# Reading a nanobody interface with ribosomal protein uS8

The target is small ribosomal subunit protein uS8 from Cutibacterium acnes.

Target sequence: MTMTDPIADMLTRLRNANQAYHDQTSMPHSKIKAGIAGILKSEGYIADYKVNEPKEGEVGKTLTLTLKYGENRERSIAGVRRISKPGLRVYAKSTALPKVLGGLGIAIISTSQGLLTDKQAHEKSVGGEVLAYVW

Starting nanobody, numbered sequentially along its chain: QWQLVESGGGLVQAGGSLRLSCTASGRTYKDYFDGWYRQTAGNEREWVAFIFSDGFLKYADSVKGRFTISRDNAKNTVYLQMNSLKPEDTAVYYCARIRETPDGRGFEVYWGQGTPVTVSS

The two are predicted to dock like this:
Amino acid sequence: MTMTDPIADMLTRLRNANQAYHDQTSMPHSKIKAGIAGILKSEGYIADYKVNEPKEGEVGKTLTLTLKYGENRERSIAGVRRISKPGLRVYAKSTALPKVLGGLGIAIISTSQGLLTDKQAHEKSVGGEVLAYVW
Amino acid sequence: QWQLVESGGGLVQAGGSLRLSCTASGRTYKDYFDGWYRQTAGNEREWVAFIFSDGFLKYADSVKGRFTISRDNAKNTVYLQMNSLKPEDTAVYYCARIRETPDGRGFEVYWGQGTPVTVSS
């Protein structure tokens, strides 16, 4: 079965698990998904992530995200949106990087220097493909 | 679409409290966020507190435990209760009402004109 937008699938799994207050969510691994997970962890949206080797009978590695909740069942993620899609790519110049809810959220940007937040891309004066918003 | 008017700012001593109000007029949509931002001279506006359409709240770390956002839908008003105020809370406070754009790729933000808050030692 061919996955049309693996990043959109990741974000949908994350949103659904977060809204259901699940402890974890898993998906097929890829380098770009692991990169996105790294940003989500460093920005405080998830507690952790790990890449698991395939078990007997499994094909490929698994990426597992550990979701983060506060003591009052506070969700760390209020929303997520896939921005650039295979059928309609979205780019931003370094001078016009998006700002999500005035800094409450982040944009994840694929640049020549790797995956960066909007803030990091601005600091490095690079633009790129706007993959997603998270807030 | 929305016009927002803030009130409740002023001068207060450190350790004191203020309650900011923001009343919206105009067409009300059901799916929107309300938030408070603040701005000091020479800096960008920074978010302070948000209440989302489903009632979920978020606070900036610098105000968590001291500030409380709430909303009265019947009065179309959002509040920011600010307790245990510190001199570093001195700023112009702006309310914002926000909704996602129809294509889901951005936000439409409606700003108030701001209400100054000064916290003296």

Every structure and binding outcome here is a computed prediction, with no measurement behind it.

## Aromatic and charged residues of CDR2 and CDR3

Problem: The starting nanobody is our template, meaning the best design so far. Its CDR3 residue F107 rests against target V100, L101, Y133 and W135. If we introduce F107Y, should we expect the binder to improve?

Solution: No, expect a decline. Tyrosine keeps the other partners but loses target W135, and binder R105 slips off target L88. The added hydroxyl probably fits poorly in this largely nonpolar patch.

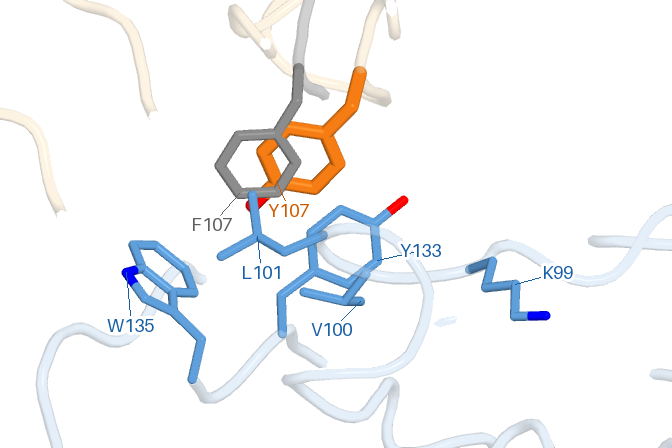
F107Y, with the old side chain in gray, the new one in orange, and target K99, V100, L101, Y133 and W135 in blue. In every panel, a dashed line is a polar contact in that particular model; the text goes by what most predictions agree on, which may be fewer bonds.

Problem: Binder K58, in CDR2, hydrogen-bonds to the backbone of target S76. True or false: compared with the template, K58S changes binding very little.

Solution: False; predicted binding deteriorates. Serine only grazes target L104 and seems too short to reach S76. The salt bridge from binder K64 to target E74 also disappears.

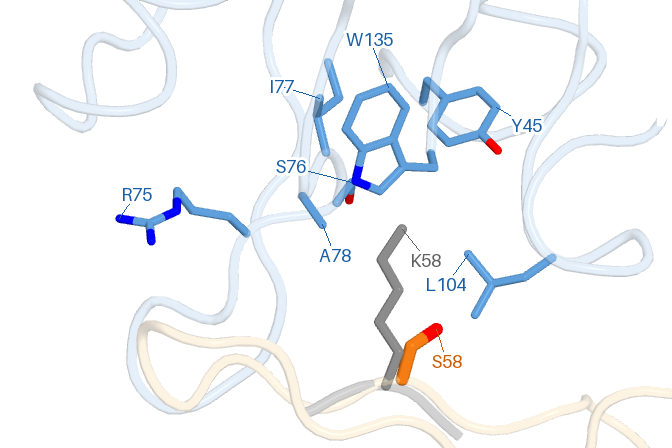
K58S near target R75, S76, A78 and L104.

Problem: In CDR3, binder E100 forms a salt bridge with target R81 and leans on target W135. Is E100R expected to increase affinity?

Solution: No; a decrease is expected. Both contacts vanish, as does the hydrogen bond from binder K58 to target S76. The mutant puts a positive charge beside target R81, so repulsion is the likely cause.

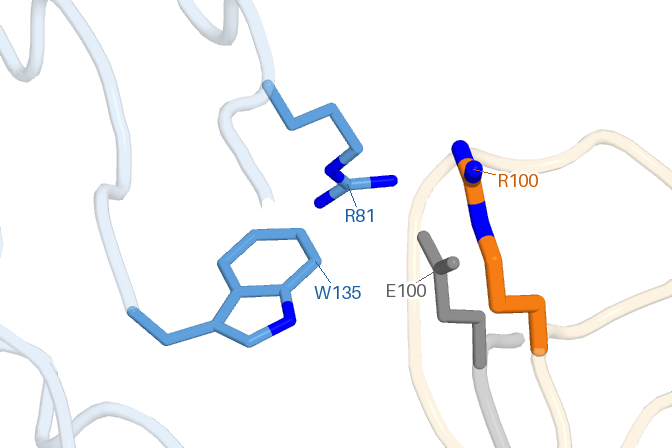
E100R beside target R81 and W135.

Problem: Binder D54, in CDR2, only brushes target R75. Does D54L strengthen the binder's hold?

Solution: No, modelled binding stays roughly where it was, and the template keeps D54. Leucine finds no lasting partner. Elsewhere, binder F33 gains contact with target W135, while binder K64 loses its bridge to target E74. Position 54 apparently contributes little in this template.

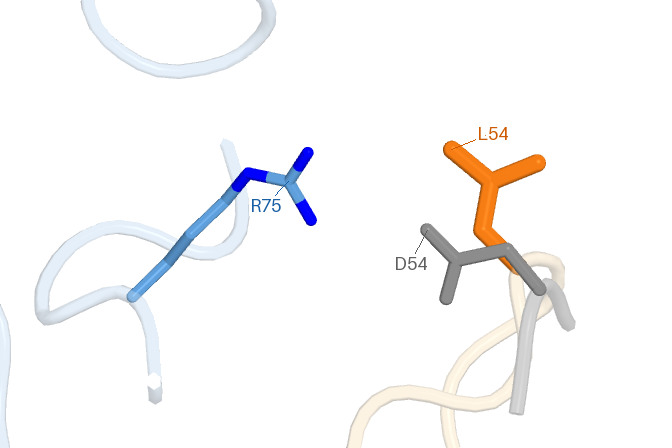
D54L beside target R75.

Problem: Binder F56, in CDR2, lies against target E74, R75 and A78, while binder F107 covers the patch around target L101 and W135. Should we expect F56Y+F107D to improve the binder?

Solution: No, expect a steep decline. The mutant cannot be placed reliably on the target, so there are no contacts to interpret. Burying aspartate among nonpolar groups is a plausible cost, but neither substitution is tested alone.

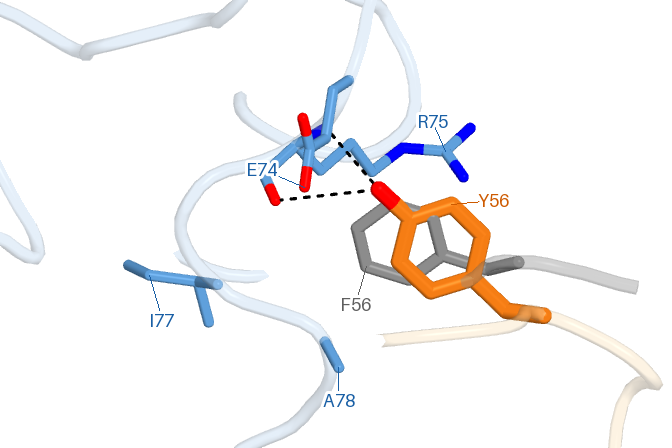
The F56Y substitution near target E74, R75, I77 and A78.

## Around target L101 and W135, and their flanks

Problem: Binder I98, in CDR3, sits against target L101. True or false: I98V makes very little difference to binding.

Solution: False; predicted binding improves, and this mutant becomes the template. Valine only skims target L101, while binder F33 gains contact with target W135 and binder E100 settles against target R81. Binder F56 and K64 lose target E74, and binder R105 loses a backbone hydrogen bond to target Y133. The smaller side chain may let its neighbors seat better, though these mixed changes do not clearly explain the gain.

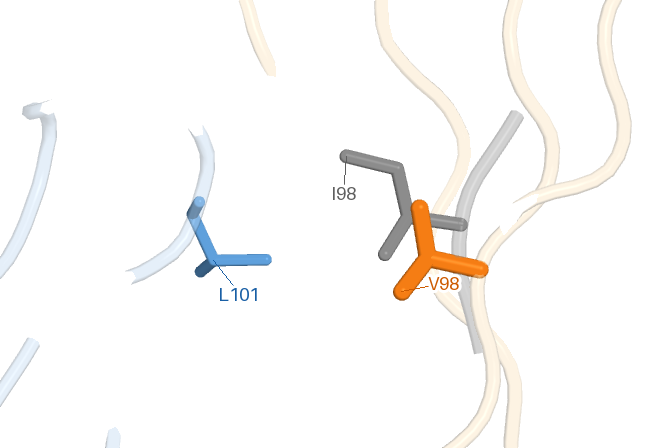
I98V beside target L101.

Problem: In CDR3, binder R105 now hydrogen-bonds to the backbones of target I83 and L88, lies along both and target V90, and sits near the positive target K85. Is R105W expected to raise affinity?

Solution: No; it is expected to fall. Tryptophan touches target L88 and V90 and regains the backbone bond to target Y133, but loses arginine's hydrogen bonds. Binder K58 also leaves target L104, and binder E100 fits less closely against target R81. These losses seem to outweigh any relief from repulsion.

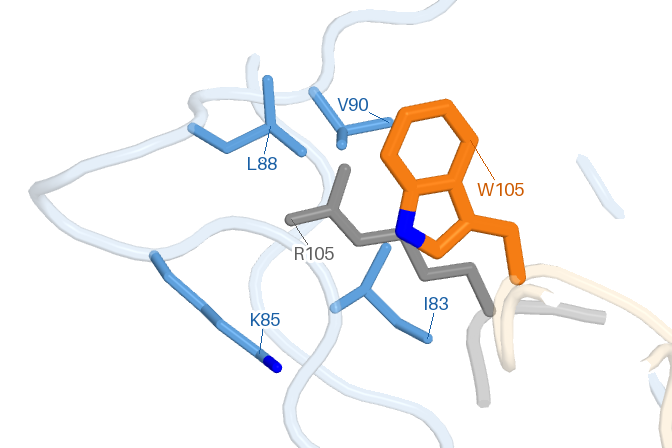
R105W among target I83, K85, L88 and V90.

Problem: In the current template, the binder's CDR2 residue K58 rests on target L104. Does K58W strengthen binding?

Solution: No, computed binding gets much weaker. Yet tryptophan reaches target S76, I77, A78, L104 and W135, and binder V98 closes on target L101. The contacts do not explain the drop, although the bulky ring might strain the surrounding fit.

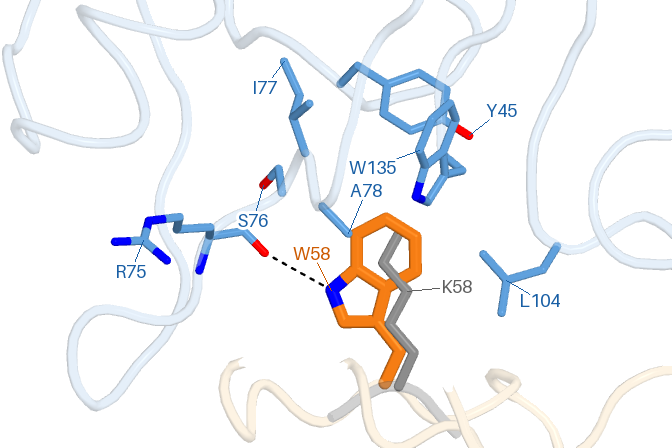
K58W among target S76, I77, A78, L104 and W135.

Problem: Binder F33, in CDR1, spans target L101 and W135. If we introduce F33I, should we expect an improvement?

Solution: No, expect a decline. Isoleucine retains target L101 but loses W135, and binder E100 loosens against target R81. Binder F50 and V98 gain contact with target L101, and binder R105 regains its backbone bond to target Y133, without making up the difference. A broad ring probably spans this surface better than a short, branched chain.

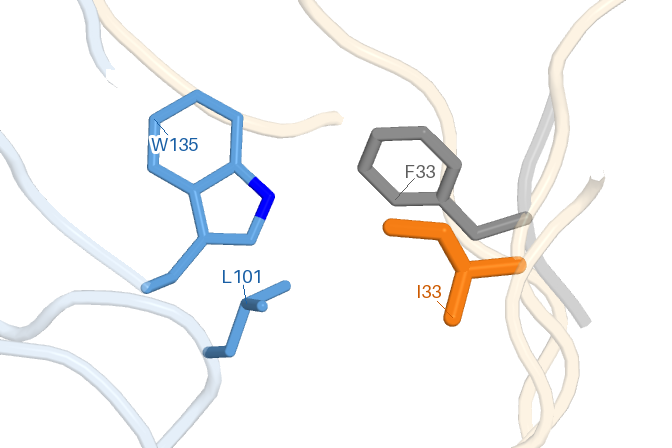
F33I beside target L101 and W135.

Problem: In CDR2, binder F52 contacts target A78, L104 and W135, and binder D54 now forms a salt bridge with target R75. True or false: F52V+D54N leaves binding nearly unchanged.

Solution: False; predicted binding deteriorates sharply. Valine reaches only target A78, and neutral asparagine has no stable partner. Lost nonpolar contact and lost charge pairing may both matter. The earlier D54L result cannot separate them, because that template lacks the bridge.

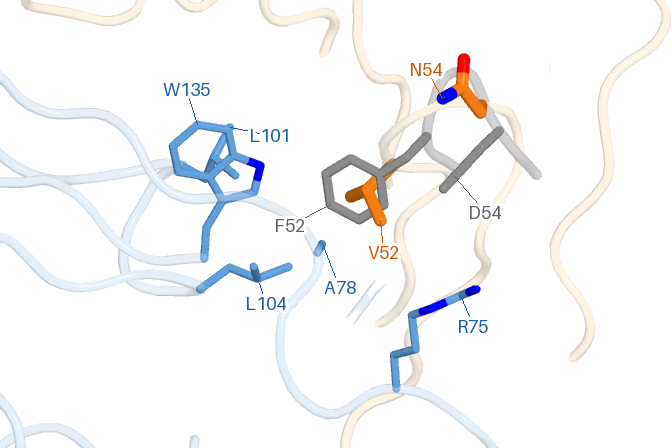
F52V+D54N near target R75, A78, L101, L104 and W135.

Problem: The binder's CDR3 residue F107 still nestles among target V100, L101, Y133 and W135. Is F107K expected to increase affinity?

Solution: No; a large decrease is expected, and no trustworthy bound arrangement emerges. Together with F107Y and the mutant containing F107D, this suggests that the patch favors a nonpolar ring and tolerates charge especially poorly.

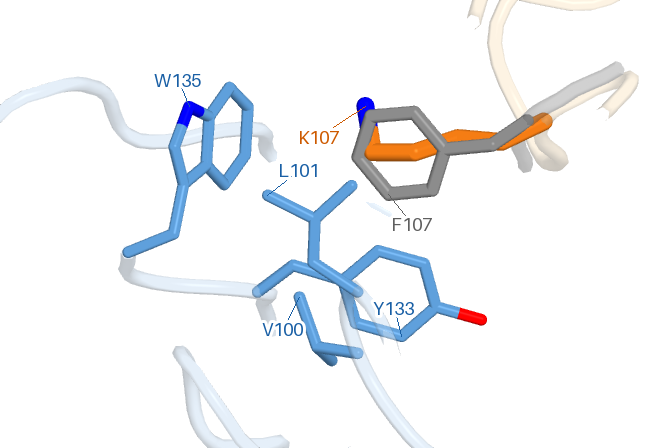
F107K among target V100, L101, Y133 and W135.

## Target R75, R81 and the neighboring nonpolar surface

Problem: In CDR3, binder G104 lightly touches target R81 and I83, while binder V109 has no consistent target partner. Does G104E+V109F tighten the binder's hold?

Solution: Yes, it strengthens modelled binding, and both substitutions enter the template. Binder E104 lies along target R81 and forms a salt bridge with it. Binder F109 reaches target L101, as do binder Y37 and F50, although binder F33 loses target W135. Charge pairing or fuller burial of the leucine could explain the gain, and this mutant cannot distinguish them.

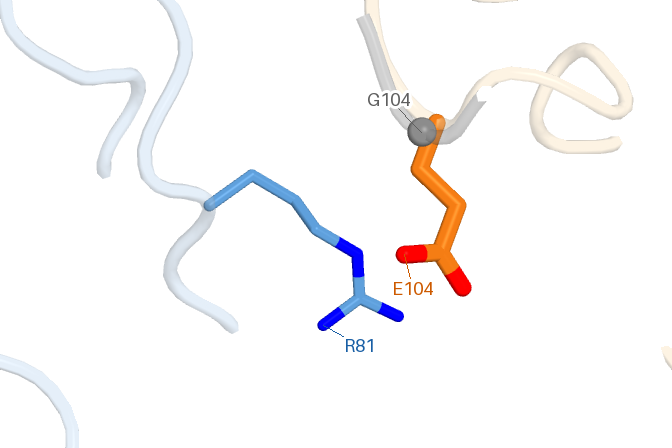
The G104E substitution beside target R81.

Problem: The binder's CDR2 residue F56 now leans only on target R75. Should we expect F56N to improve the binder?

Solution: Yes, improvement is expected, and N56 joins the template. Asparagine keeps contact with target R75 and adds a hydrogen bond to its backbone. A small amide probably suits this polar spot better than a ring that cannot make that bond.

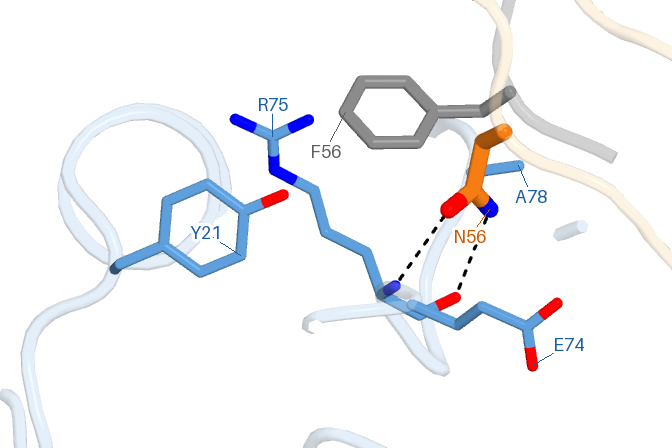
F56N near target Y21, E74, R75 and A78.

Problem: Binder E104, in CDR3, lies against target R81 and pairs with its charge. True or false: E104Y changes binding very little.

Solution: True, according to the prediction, so the template keeps E104. Tyrosine gives up the salt bridge but stays against target R81. Either the ring compensates or the bridge is worth little.

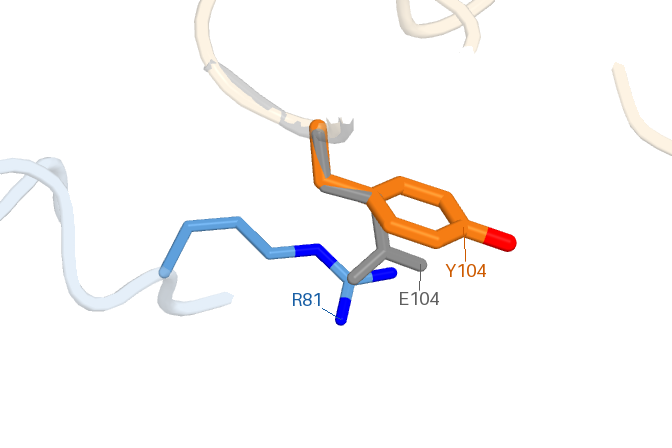
E104Y beside target R81.

Problem: In this template, binder F33 in CDR1 contacts target L101 and W135, and binder F52 in CDR2 contacts target A78, L104 and W135. Is F33I+F52Y expected to increase affinity?

Solution: No; a large decrease is expected. Isoleucine loses target W135, tyrosine loses target L104, and binder N56 sits less snugly against target R75. F33I alone causes a smaller decline in an earlier template, so the hydroxyl at position 52 may add a penalty, though F52Y is not isolated.

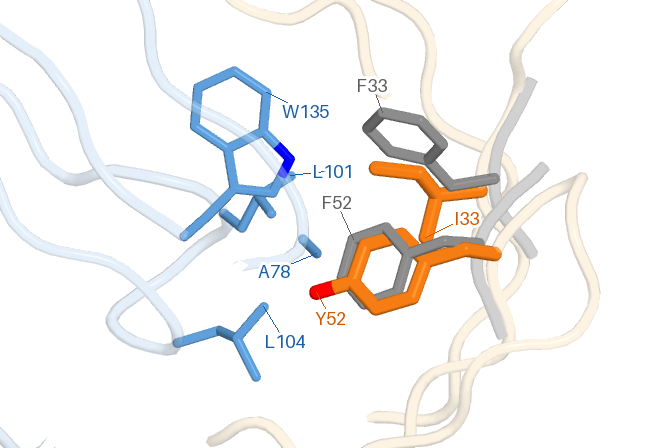
F33I+F52Y among target A78, L101, L104 and W135.

Problem: The binder's CDR3 residue E104 still forms its salt bridge with target R81. Does E104D, which shortens the side chain but keeps the charge, strengthen binding?

Solution: No, predicted binding stays about the same, and E104 remains. Aspartate merely grazes target R81 and I83. Since both tyrosine and aspartate lose the bridge without clear cost, it appears dispensable. That hints at V109F as the source of the earlier joint gain, without proving it.

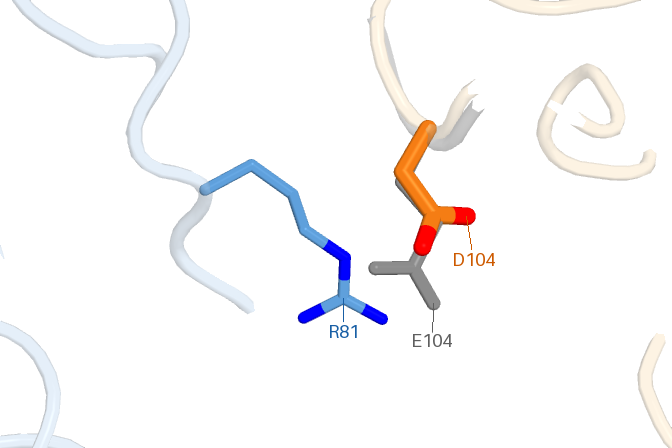
E104D beside target R81.

Problem: Binder F50, in CDR2, touches target L101 and L104. Binder R105, in CDR3, lies along target I83, L88 and V90 near K85, with hydrogen bonds to target I83, L88 and Y133. If we introduce F50M+R105L, should we expect an improvement?

Solution: No, expect no meaningful change; the template stands. Methionine keeps only target L104, while leucine retains contact with target I83 and the backbone bond to target Y133. Binder F107 also loses target Y133. These losses do not explain the neutral result. Removing the charge near target K85 might offset them, but R105W also removes it and fares worse, so side-chain shape or F50M may matter too.

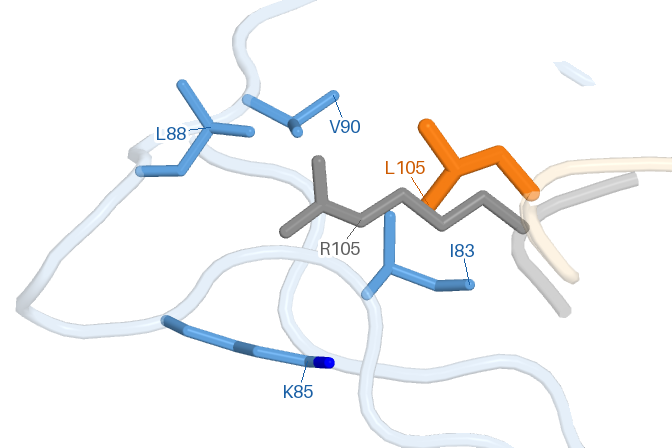
The R105L substitution among target I83, K85, L88 and V90.

## The whole interface

The best design carries F56N+I98V+G104E+V109F. It is predicted to bind far better than the starting nanobody, and its interface is modelled with confidence.

Final sequence: QWQLVESGGGLVQAGGSLRLSCTASGRTYKDYFDGWYRQTAGNEREWVAFIFSDGNLKYADSVKGRFTISRDNAKNTVYLQMNSLKPEDTAVYYCARVRETPDERGFEFYWGQGTPVTVSS

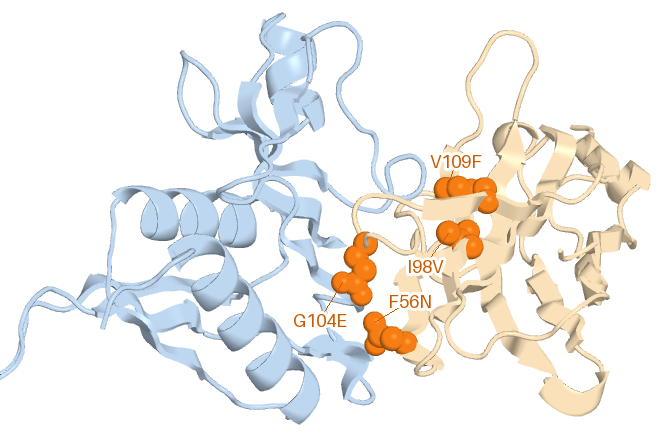
The final complex, with the target in pale blue, the binder in pale orange and the side chains that differ from the start as orange spheres.

The predictions favor a nonpolar, aromatic cover over target L101, L104 and W135. Binder F33 and F107 have the most direct support, while F52 and F109 are implicated through paired substitutions. Alongside these rings, valine is preferred to isoleucine at binder position 98.

Around that core, the predictions favor polar side chains matched to their partners: binder E100 opposite target R81, binder N56 at the backbone of target R75, and binder K58 near target S76. Binder position 104 accepts glutamate, aspartate or tyrosine, and positions 50 and 105 tolerate methionine and leucine together.

On the binder, they argue against a charge or hydroxyl at 107, a positive charge at 100, smaller branched residues at 33 and probably 52, serine or tryptophan at 58, and tryptophan at 105. For this target, suitable shape and chemistry appear to matter more than simply adding contacts.